Reshaping a minibinder against a NADAR domain

The target was a NADAR domain-containing protein from Gammaproteobacteria, possibly one domain of a longer chain.

Target sequence: MFTANLAMEKAFQFSRFDLSNPLSTCSAHPILLDDENWLTCEHYVQAKTLRSAQHAQKVASLPTGEKAYAYGKAWYRANIADYKTTAPIMMKRALYTKVQMYEEVREALFATEDRLIVETSQYDYFWGIGRDQRGLNHIGKAWMDIRDKLQAAS

Starting binder, 68 residues: GPTPSERAFLRETIRMLKKSIRGFQAELRRLEASPDRSADRRIAIYETIGMILINKAVLRMLQEELAQ

Here is the predicted structure of the unmutated complex.
Amino acid sequence: MFTANLAMEKAFQFSRFDLSNPLSTCSAHPILLDDENWLTCEHYVQAKTLRSAQHAQKVASLPTGEKAYAYGKAWYRANIADYKTTAPIMMKRALYTKVQMYEEVREALFATEDRLIVETSQYDYFWGIGRDQRGLNHIGKAWMDIRDKLQAAS
Amino acid sequence: GPTPSERAFLRETIRMLKKSIRGFQAELRRLEASPDRSADRRIAIYETIGMILINKAVLRMLQEELAQ
């Protein structure tokens, strides 16, 4: 009880779908990456991890990051073969670009100090912490890696 | 509105989403009936619920687009 509950109690928790949170992958912070403009980090990751050009183009055209996530998630059978290895790399690239482009994102990230960063998805055990805290939290891990890198460079 | 080619893509995608929803609903029933009490089963149940919800949301979105 003491260790697990205390760790989560002190963690910085956020939803990838909270548009008011600068650390959200769906927040309206367009990025320039791979010589293209992407409406959100979520659009980039979902489009780049689908092997079908038609589905990737559809994802890129959707009006919100939440819809891009939902579409990409629904079409998991069209994911690239090495998704579990490549997708976290693509997410970190997108989030690193975002934090470099937007001061408010950098400020929000540093405000987490040294806390564990947790994405609170109830149903996505790859990207978030899941309902029972057994998720891999790849979004939170990406942010912590970026935070460490930026703090070391300052 | 959607062009004839875009409408064909939407119709096929909608058809596949409906099939996927039925498949996930059947999988959820199998998981819930299983005597397995492991954390892996619990995770699979949550992930399957998430896939049902996601596929339904995308289905609604595409049906609305097709109706334009």

The site combined a helical surface with nearby loops. The target's helices supplied Gln54, His55, Lys58, Lys67, Ala70, Tyr71, Lys73, Ala74 and Trp75, while its loops supplied Leu62, Tyr76, Arg77, Tyr123, Tyr125 and Arg131. The binder laid two helices against it.

Every structure here, and every gain, loss or tie, was a computational estimate rather than a measurement. In each round, a script swapped residues in the current lead, the best design up to that point. Swapped residues always belonged to the binder, and the partners they touched to the target.

Round 1. Phe9, which rested against Gln54 and His55 from the first helix, was changed to Tyr. Predicted affinity decreased sharply. The binder adopted a different pose, in which Tyr9 had no stable partner. The added hydroxyl may have been hard to accommodate where the plain ring had sat.

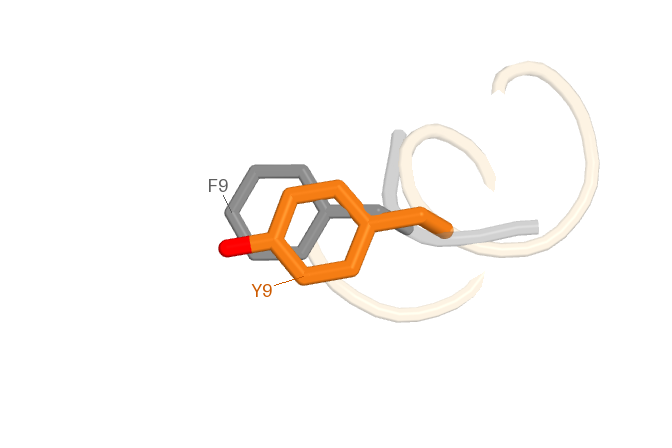
Phe9 to Tyr, with the old binder laid onto the new pose and no target residue near enough to draw; close-ups show old side chains in gray, new ones in orange and target residues in blue. Here and below, any dashes link polar atoms that lie close in one sampled model; the text follows the consensus of the predictions, so the two can differ.

Round 2. On the second helix, the swap was Leu62 to Val, at a position touching Tyr71. The variant ranked far worse and could not be placed reliably on the target. Valine is shorter and less comfortable in a helix, and either property could have mattered.

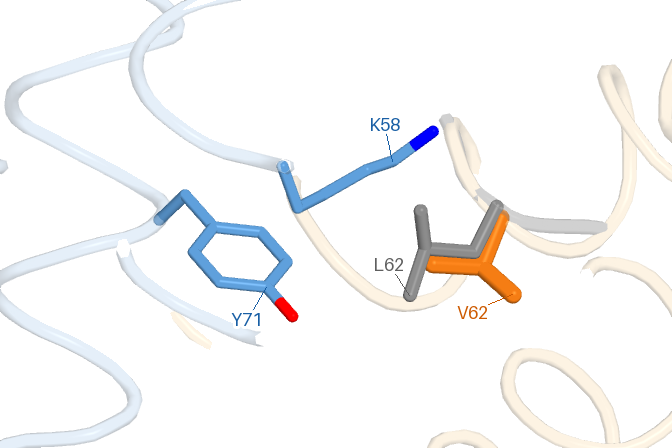
Leu62 to Val, overlaid on the earlier pose, with target Lys58 and Tyr71.

Round 3. Three swaps came together: Met16 to Tyr, Ile43 to Val and Val58 to Met. Met16 had touched Trp75, Ile43 had met Tyr125 and Arg134, and Val58 had nestled among Ala70, Tyr71 and Ala74. Predicted affinity fell steeply, and no trustworthy pose emerged. A long methionine might have crowded the alanines, but no single swap could be blamed.

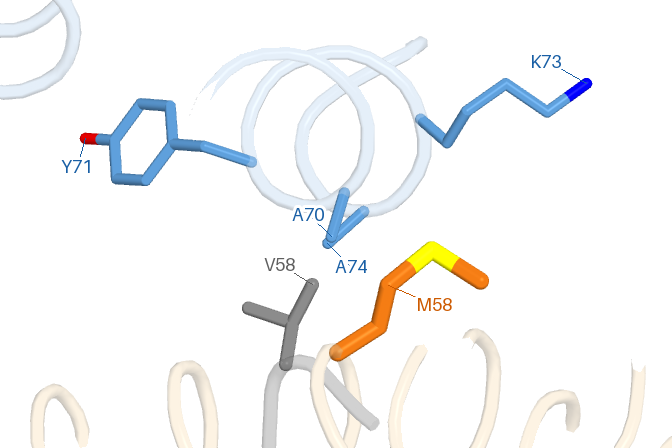
Val58 to Met, with target Ala70, Tyr71, Lys73 and Ala74.

Round 4. This round combined Tyr46 to Phe, Glu47 to Met and Met51 to Ala. Tyr46 had lain against Tyr125 and Arg131, Glu47 against Tyr125, and Met51 against Lys73 and Tyr76. The design ranked far worse, with its placement uncertain. Losing methionine's reach was one possible cause, alongside the lost hydroxyl and charge.

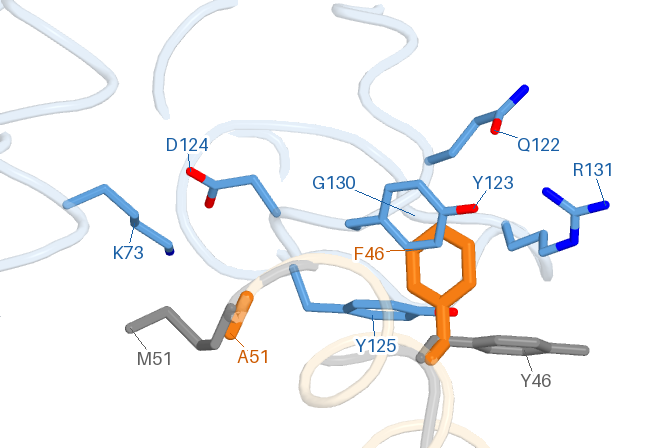
Met51 to Ala and Tyr46 to Phe, overlaid on the earlier pose, with target residues including Lys73, Tyr123, Tyr125 and Arg131.

Round 5. Phe24 to Tyr altered a first-helix ring that leaned on Tyr76. Predicted affinity increased, and this variant became the current lead. Tyr24 only brushed Tyr76 and Arg77, while the binder's Leu17 gained contact with Trp75. A hydroxyl may have suited this polar loop, though such light contact did not fully explain the gain.

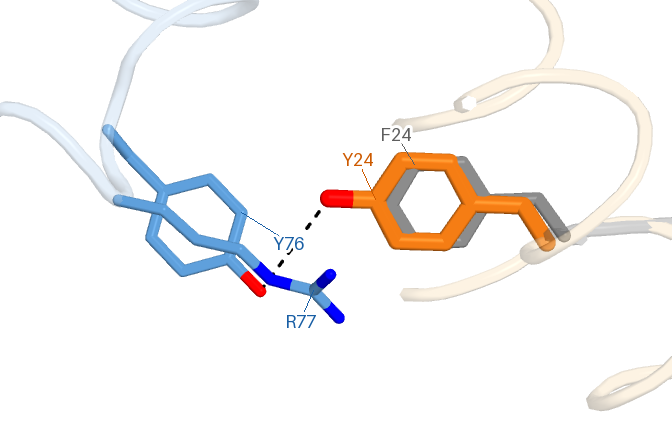
Phe24 to Tyr, with target Tyr76 and Arg77.

Round 6. Next came Gly50 to Asn, where the second helix grazed Tyr123. The result ranked far worse. The pose shifted, leaving Asn50 without a lasting contact. The binder's Glu12 and Thr13 picked up Trp75 and Tyr71 respectively, but its Leu17 lost Trp75 and its Lys19 approached the similarly charged Arg77. In this sequence, the added side chain apparently favored a poorer seating.

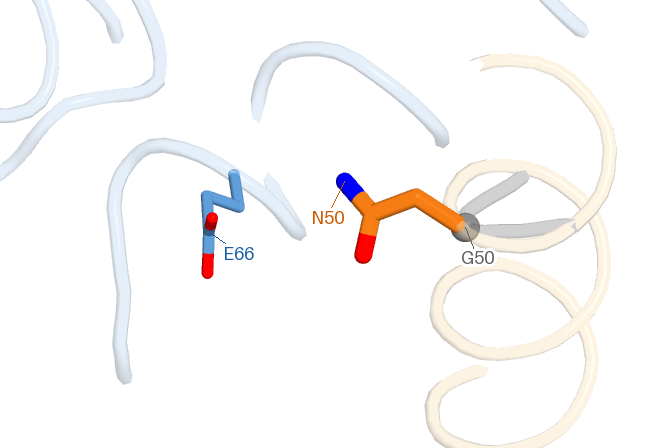
Gly50 to Asn, with the old binder laid onto the new pose and target Glu66 drawn.

Round 7. The swaps were Glu47 to Ile, Ile49 to Met and Asn55 to Ala, at positions touching Tyr125, Tyr123 and Ala74 respectively. A large decrease in predicted affinity followed, with no dependable pose to inspect. As in round 4, Glu47 had turned hydrophobic, which made it a suspect but proved nothing.

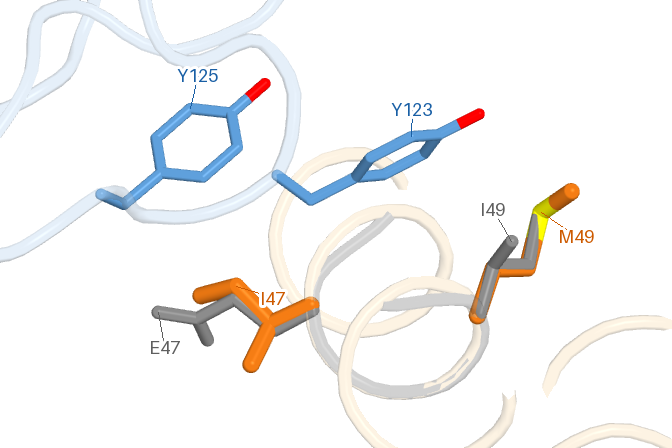
Glu47 to Ile and Ile49 to Met, overlaid on the earlier pose, with target Tyr123 and Tyr125.

Round 8. Tyr24, lightly touching Tyr76 and Arg77, was changed to Leu. This ranked worse. Leu24 kept no steady hold on the target, suggesting that the position needed the reach or flat face of an aromatic ring.

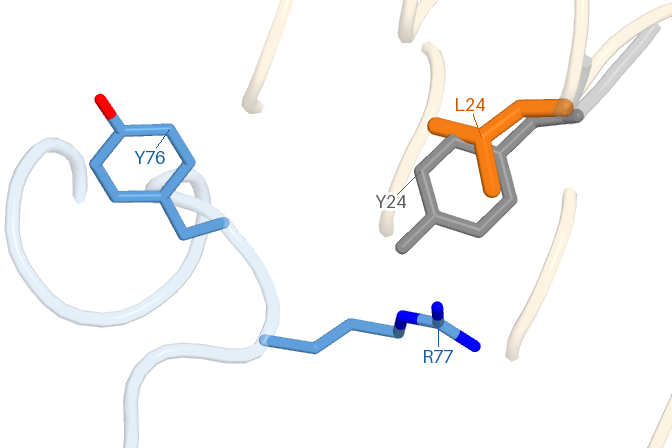
Tyr24 to Leu, with target Tyr76 and Arg77.

Round 9. Leu10 to Ile was joined by Ile49 to Met and Met51 to Gln. Leu10 had skimmed Lys58, Ile49 had pressed on Tyr123, and Met51 had met Lys73 and Tyr76. Predicted affinity decreased. Ile10 still skimmed Lys58, Met49 only grazed Tyr123, and Gln51 formed a hydrogen bond to the backbone of Lys73. That bond perhaps failed to repay the nonpolar packing lost across the swaps.

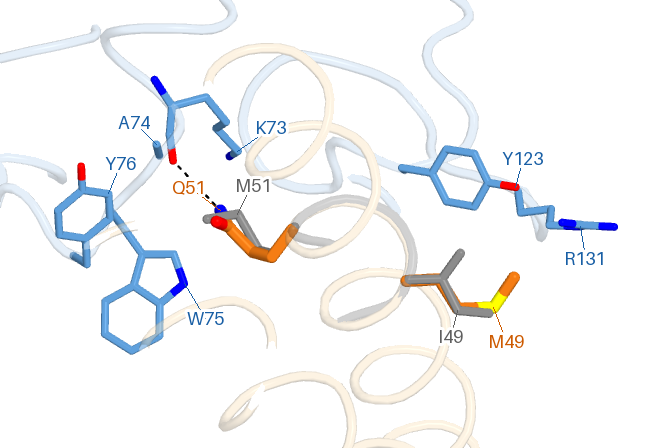
Met51 to Gln and Ile49 to Met, with target residues including Lys73, Tyr76 and Tyr123.

Round 10. Phe9 to Tyr was combined with Ile49 to Val and Met51 to Val. In the current lead, Phe9 touched Gln54, His55 and Lys58, Ile49 touched Tyr123, and Met51 touched Lys73 and Tyr76. The combination ranked far worse and yielded no convincing pose. Given round 1, Tyr9 alone might have accounted for that, leaving the valines' effects unknown.

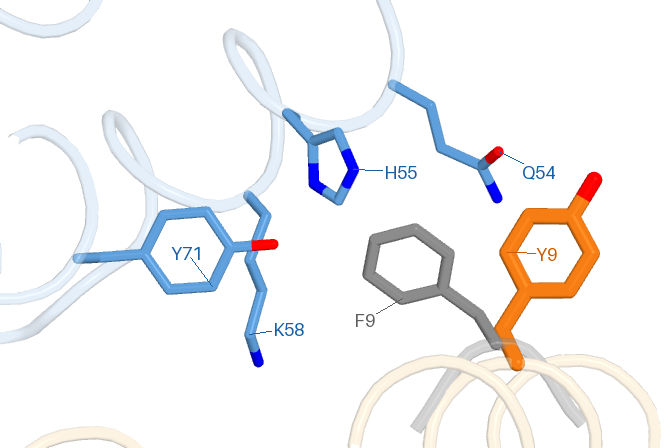
Phe9 to Tyr, overlaid on the earlier pose, with target Gln54, His55, Lys58 and Tyr71.

Round 11. Asn55 to Thr changed a second-helix residue that sat against Ala74. Predicted affinity held about level, and the current lead was retained. Thr55 made only glancing contact with Ala74, and the binder's Ile54 lost its contact there. A little loosening at this spot seemed tolerable.

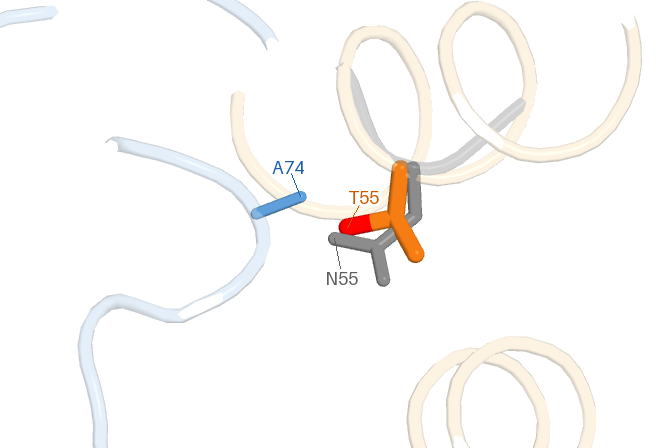
Asn55 to Thr, with target Ala74.

Round 12. Here the swaps were Phe9 to Tyr, Met16 to Arg and Val58 to Ile. Phe9 had met Gln54, His55 and Lys58, Met16 had met Trp75, and Val58 had met Ala70, Tyr71 and Ala74. Predicted affinity dropped heavily, and the pose was unresolved. Tyr9 was again a plausible cause, so little could be learned about the other positions.

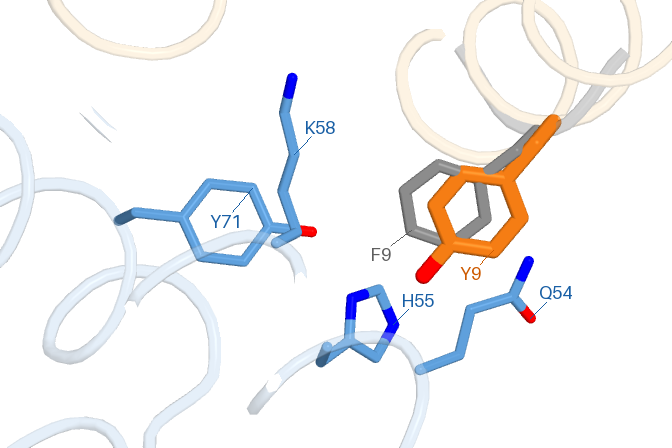
Phe9 to Tyr in this combination, overlaid on the earlier pose, with target Gln54, His55, Lys58 and Tyr71.

Round 13. Tyr24 to Phe came with Arg42 to Met and Leu53 to Ser. Tyr24 had brushed Tyr76 and Arg77, Arg42 had sat near the likewise positive Arg134, and Leu53 had touched Tyr123. The variant ranked about the same and was not kept. Phe24 settled on Tyr76, Met42 and Ser53 had no regular partners, and the binder's Tyr46 gained Tyr123. Relief of charge repulsion may have offset losses elsewhere.

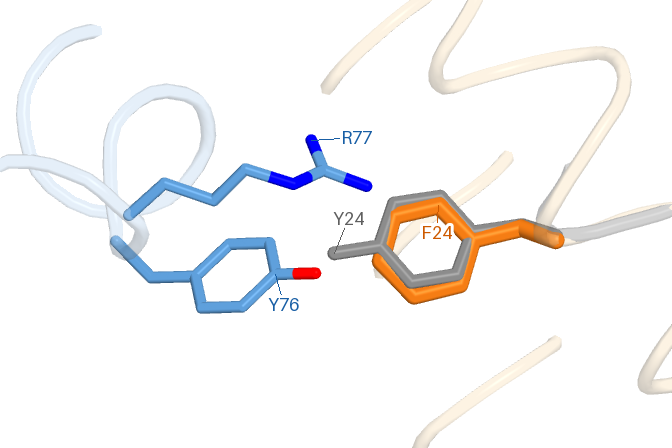
Tyr24 to Phe, with target Tyr76 and Arg77.

Round 14. This round made Glu47 to Met, Ile49 to Tyr and Glu65 to Asn. Glu47 had touched Tyr125, Ile49 had touched Tyr123, and Glu65 had formed a salt bridge with Lys58. The design ranked far worse, without a credible pose. Removing acids opposite a site rich in lysine and arginine was plausibly costly, though the bulky Tyr49 could also have interfered.

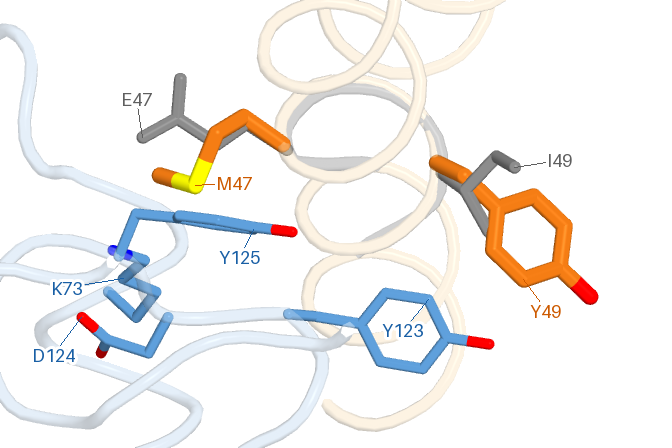
Glu47 to Met and Ile49 to Tyr, overlaid on the earlier pose, with target Lys73, Tyr123, Asp124 and Tyr125.

Round 15. Leu17, on the first helix against Trp75, was changed to Ile. Predicted affinity was essentially unchanged, so Leu17 stayed. Ile17 preserved the contact, and the tryptophan appeared to accept either hydrophobic shape.

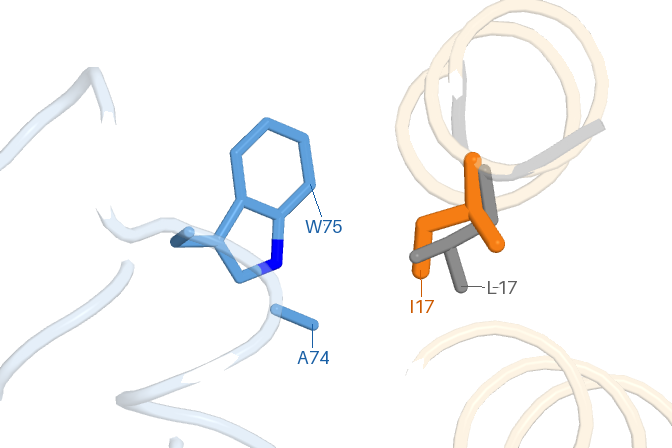
Leu17 to Ile, with target Ala74 and Trp75.

Round 16. Phe9 to Ser replaced the ring that lay against Gln54, His55 and Lys58. The decrease in predicted affinity was large. The binder took another pose, with Ser9 holding no stable contact. Since both a smaller and a larger hydroxyl-bearing residue had displaced it, phenylalanine's nonpolar ring probably helped fix the binder's position.

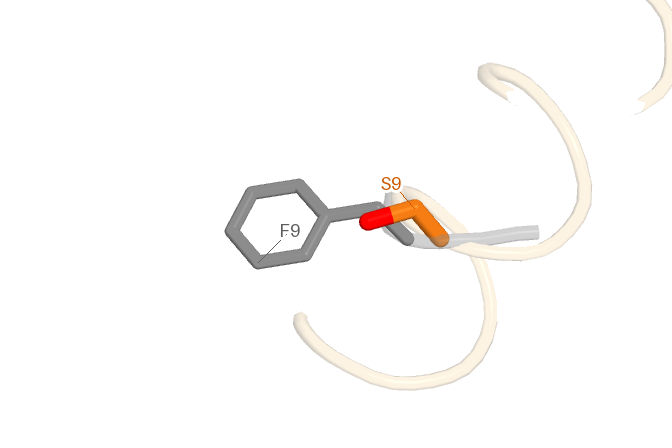
Phe9 to Ser, with the old binder laid onto the new pose and no target residue within drawing range.

Round 17. The swap was Asn55 to Ile, opposite Ala74. It ranked level with the current lead and was not carried forward. Ile55 still rested on Ala74. Together with round 11, this suggested a permissive position where extra hydrophobicity bought little.

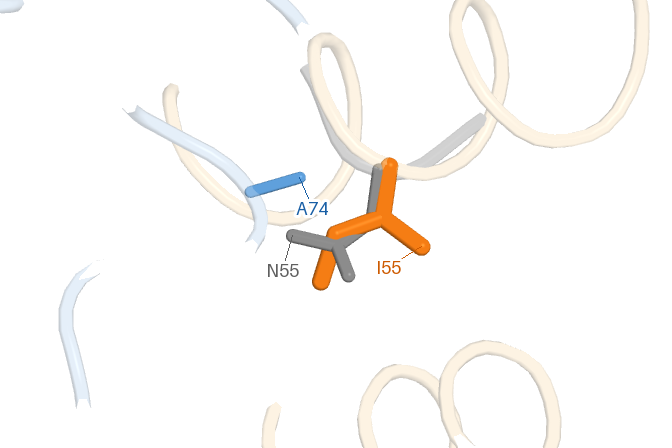
Asn55 to Ile, with target Ala74.

Round 18. Thr13 to Glu, Ser20 to Phe and Gly50 to Asn were made together. In the current lead, Thr13 touched Trp75, Ser20 had no consistent partner, and Gly50 grazed Tyr123. Predicted affinity increased, and all three swaps were kept. Glu13 lay against Tyr71 and Trp75 and hydrogen-bonded to both, Phe20 rested on Trp75 and Arg77, and both Asn50 and the binder's Tyr46 met Tyr123. The binder's Phe9 lost Lys58, and its Ala39 and Arg42 no longer engaged Arg134. The new first-helix contacts may have steadied a pose that accommodated Asn50, which had fared badly alone, but the credit could not be divided.

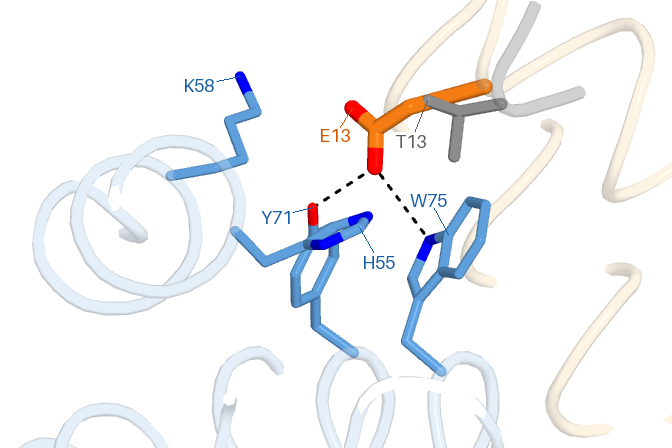
Thr13 to Glu, with target His55, Lys58, Tyr71 and Trp75.

The round 18 design was the best overall. It carried Glu13, Phe20, Tyr24 and Asn50, ranked far better than the start, and had a confidently predicted interface.

Final sequence: GPTPSERAFLREEIRMLKKFIRGYQAELRRLEASPDRSADRRIAIYETINMILINKAVLRMLQEELAQ

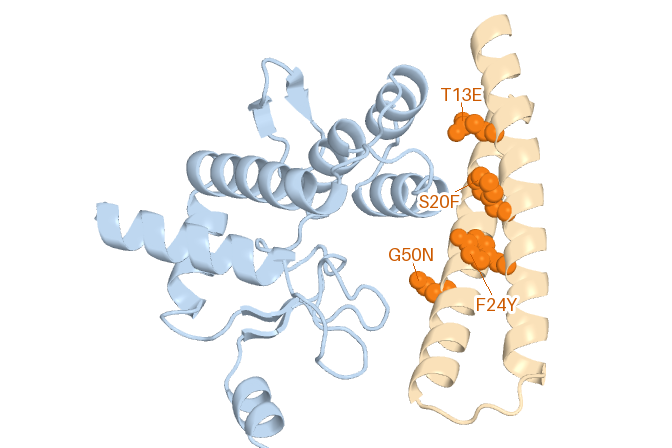
The final complex, with the target in pale blue, the binder in pale orange and side chains that differ from the start as orange spheres.

On the binder's first helix, the predictions favored Phe9 against the target's Gln54 and His55, and an aromatic at position 24, preferably tyrosine, which ultimately hydrogen-bonded to the target's Tyr76. Between them, the best design surrounded the target's Trp75 with a hydrogen-bonding Glu13, a nonpolar Met16 and an aromatic Phe20.

On the second helix, the favored arrangement set Tyr46 and Asn50 against the target's Tyr123, and nonpolar Met51, Ile54, Val58 and Met61 along the target's surface from Tyr76 to Leu62. An acidic Glu65 paired with the target's Lys58. These preferences rested on modelled contacts and grouped swaps, so they were less certain. Binder positions 17 and 55 tolerated the alternatives tried singly.

The predictions argued against Tyr or Ser at binder position 9, Leu at 24, Val at 62, and Asn at 50 without its accompanying swaps. More tentatively, they discouraged replacing Met51 or making Glu47 hydrophobic.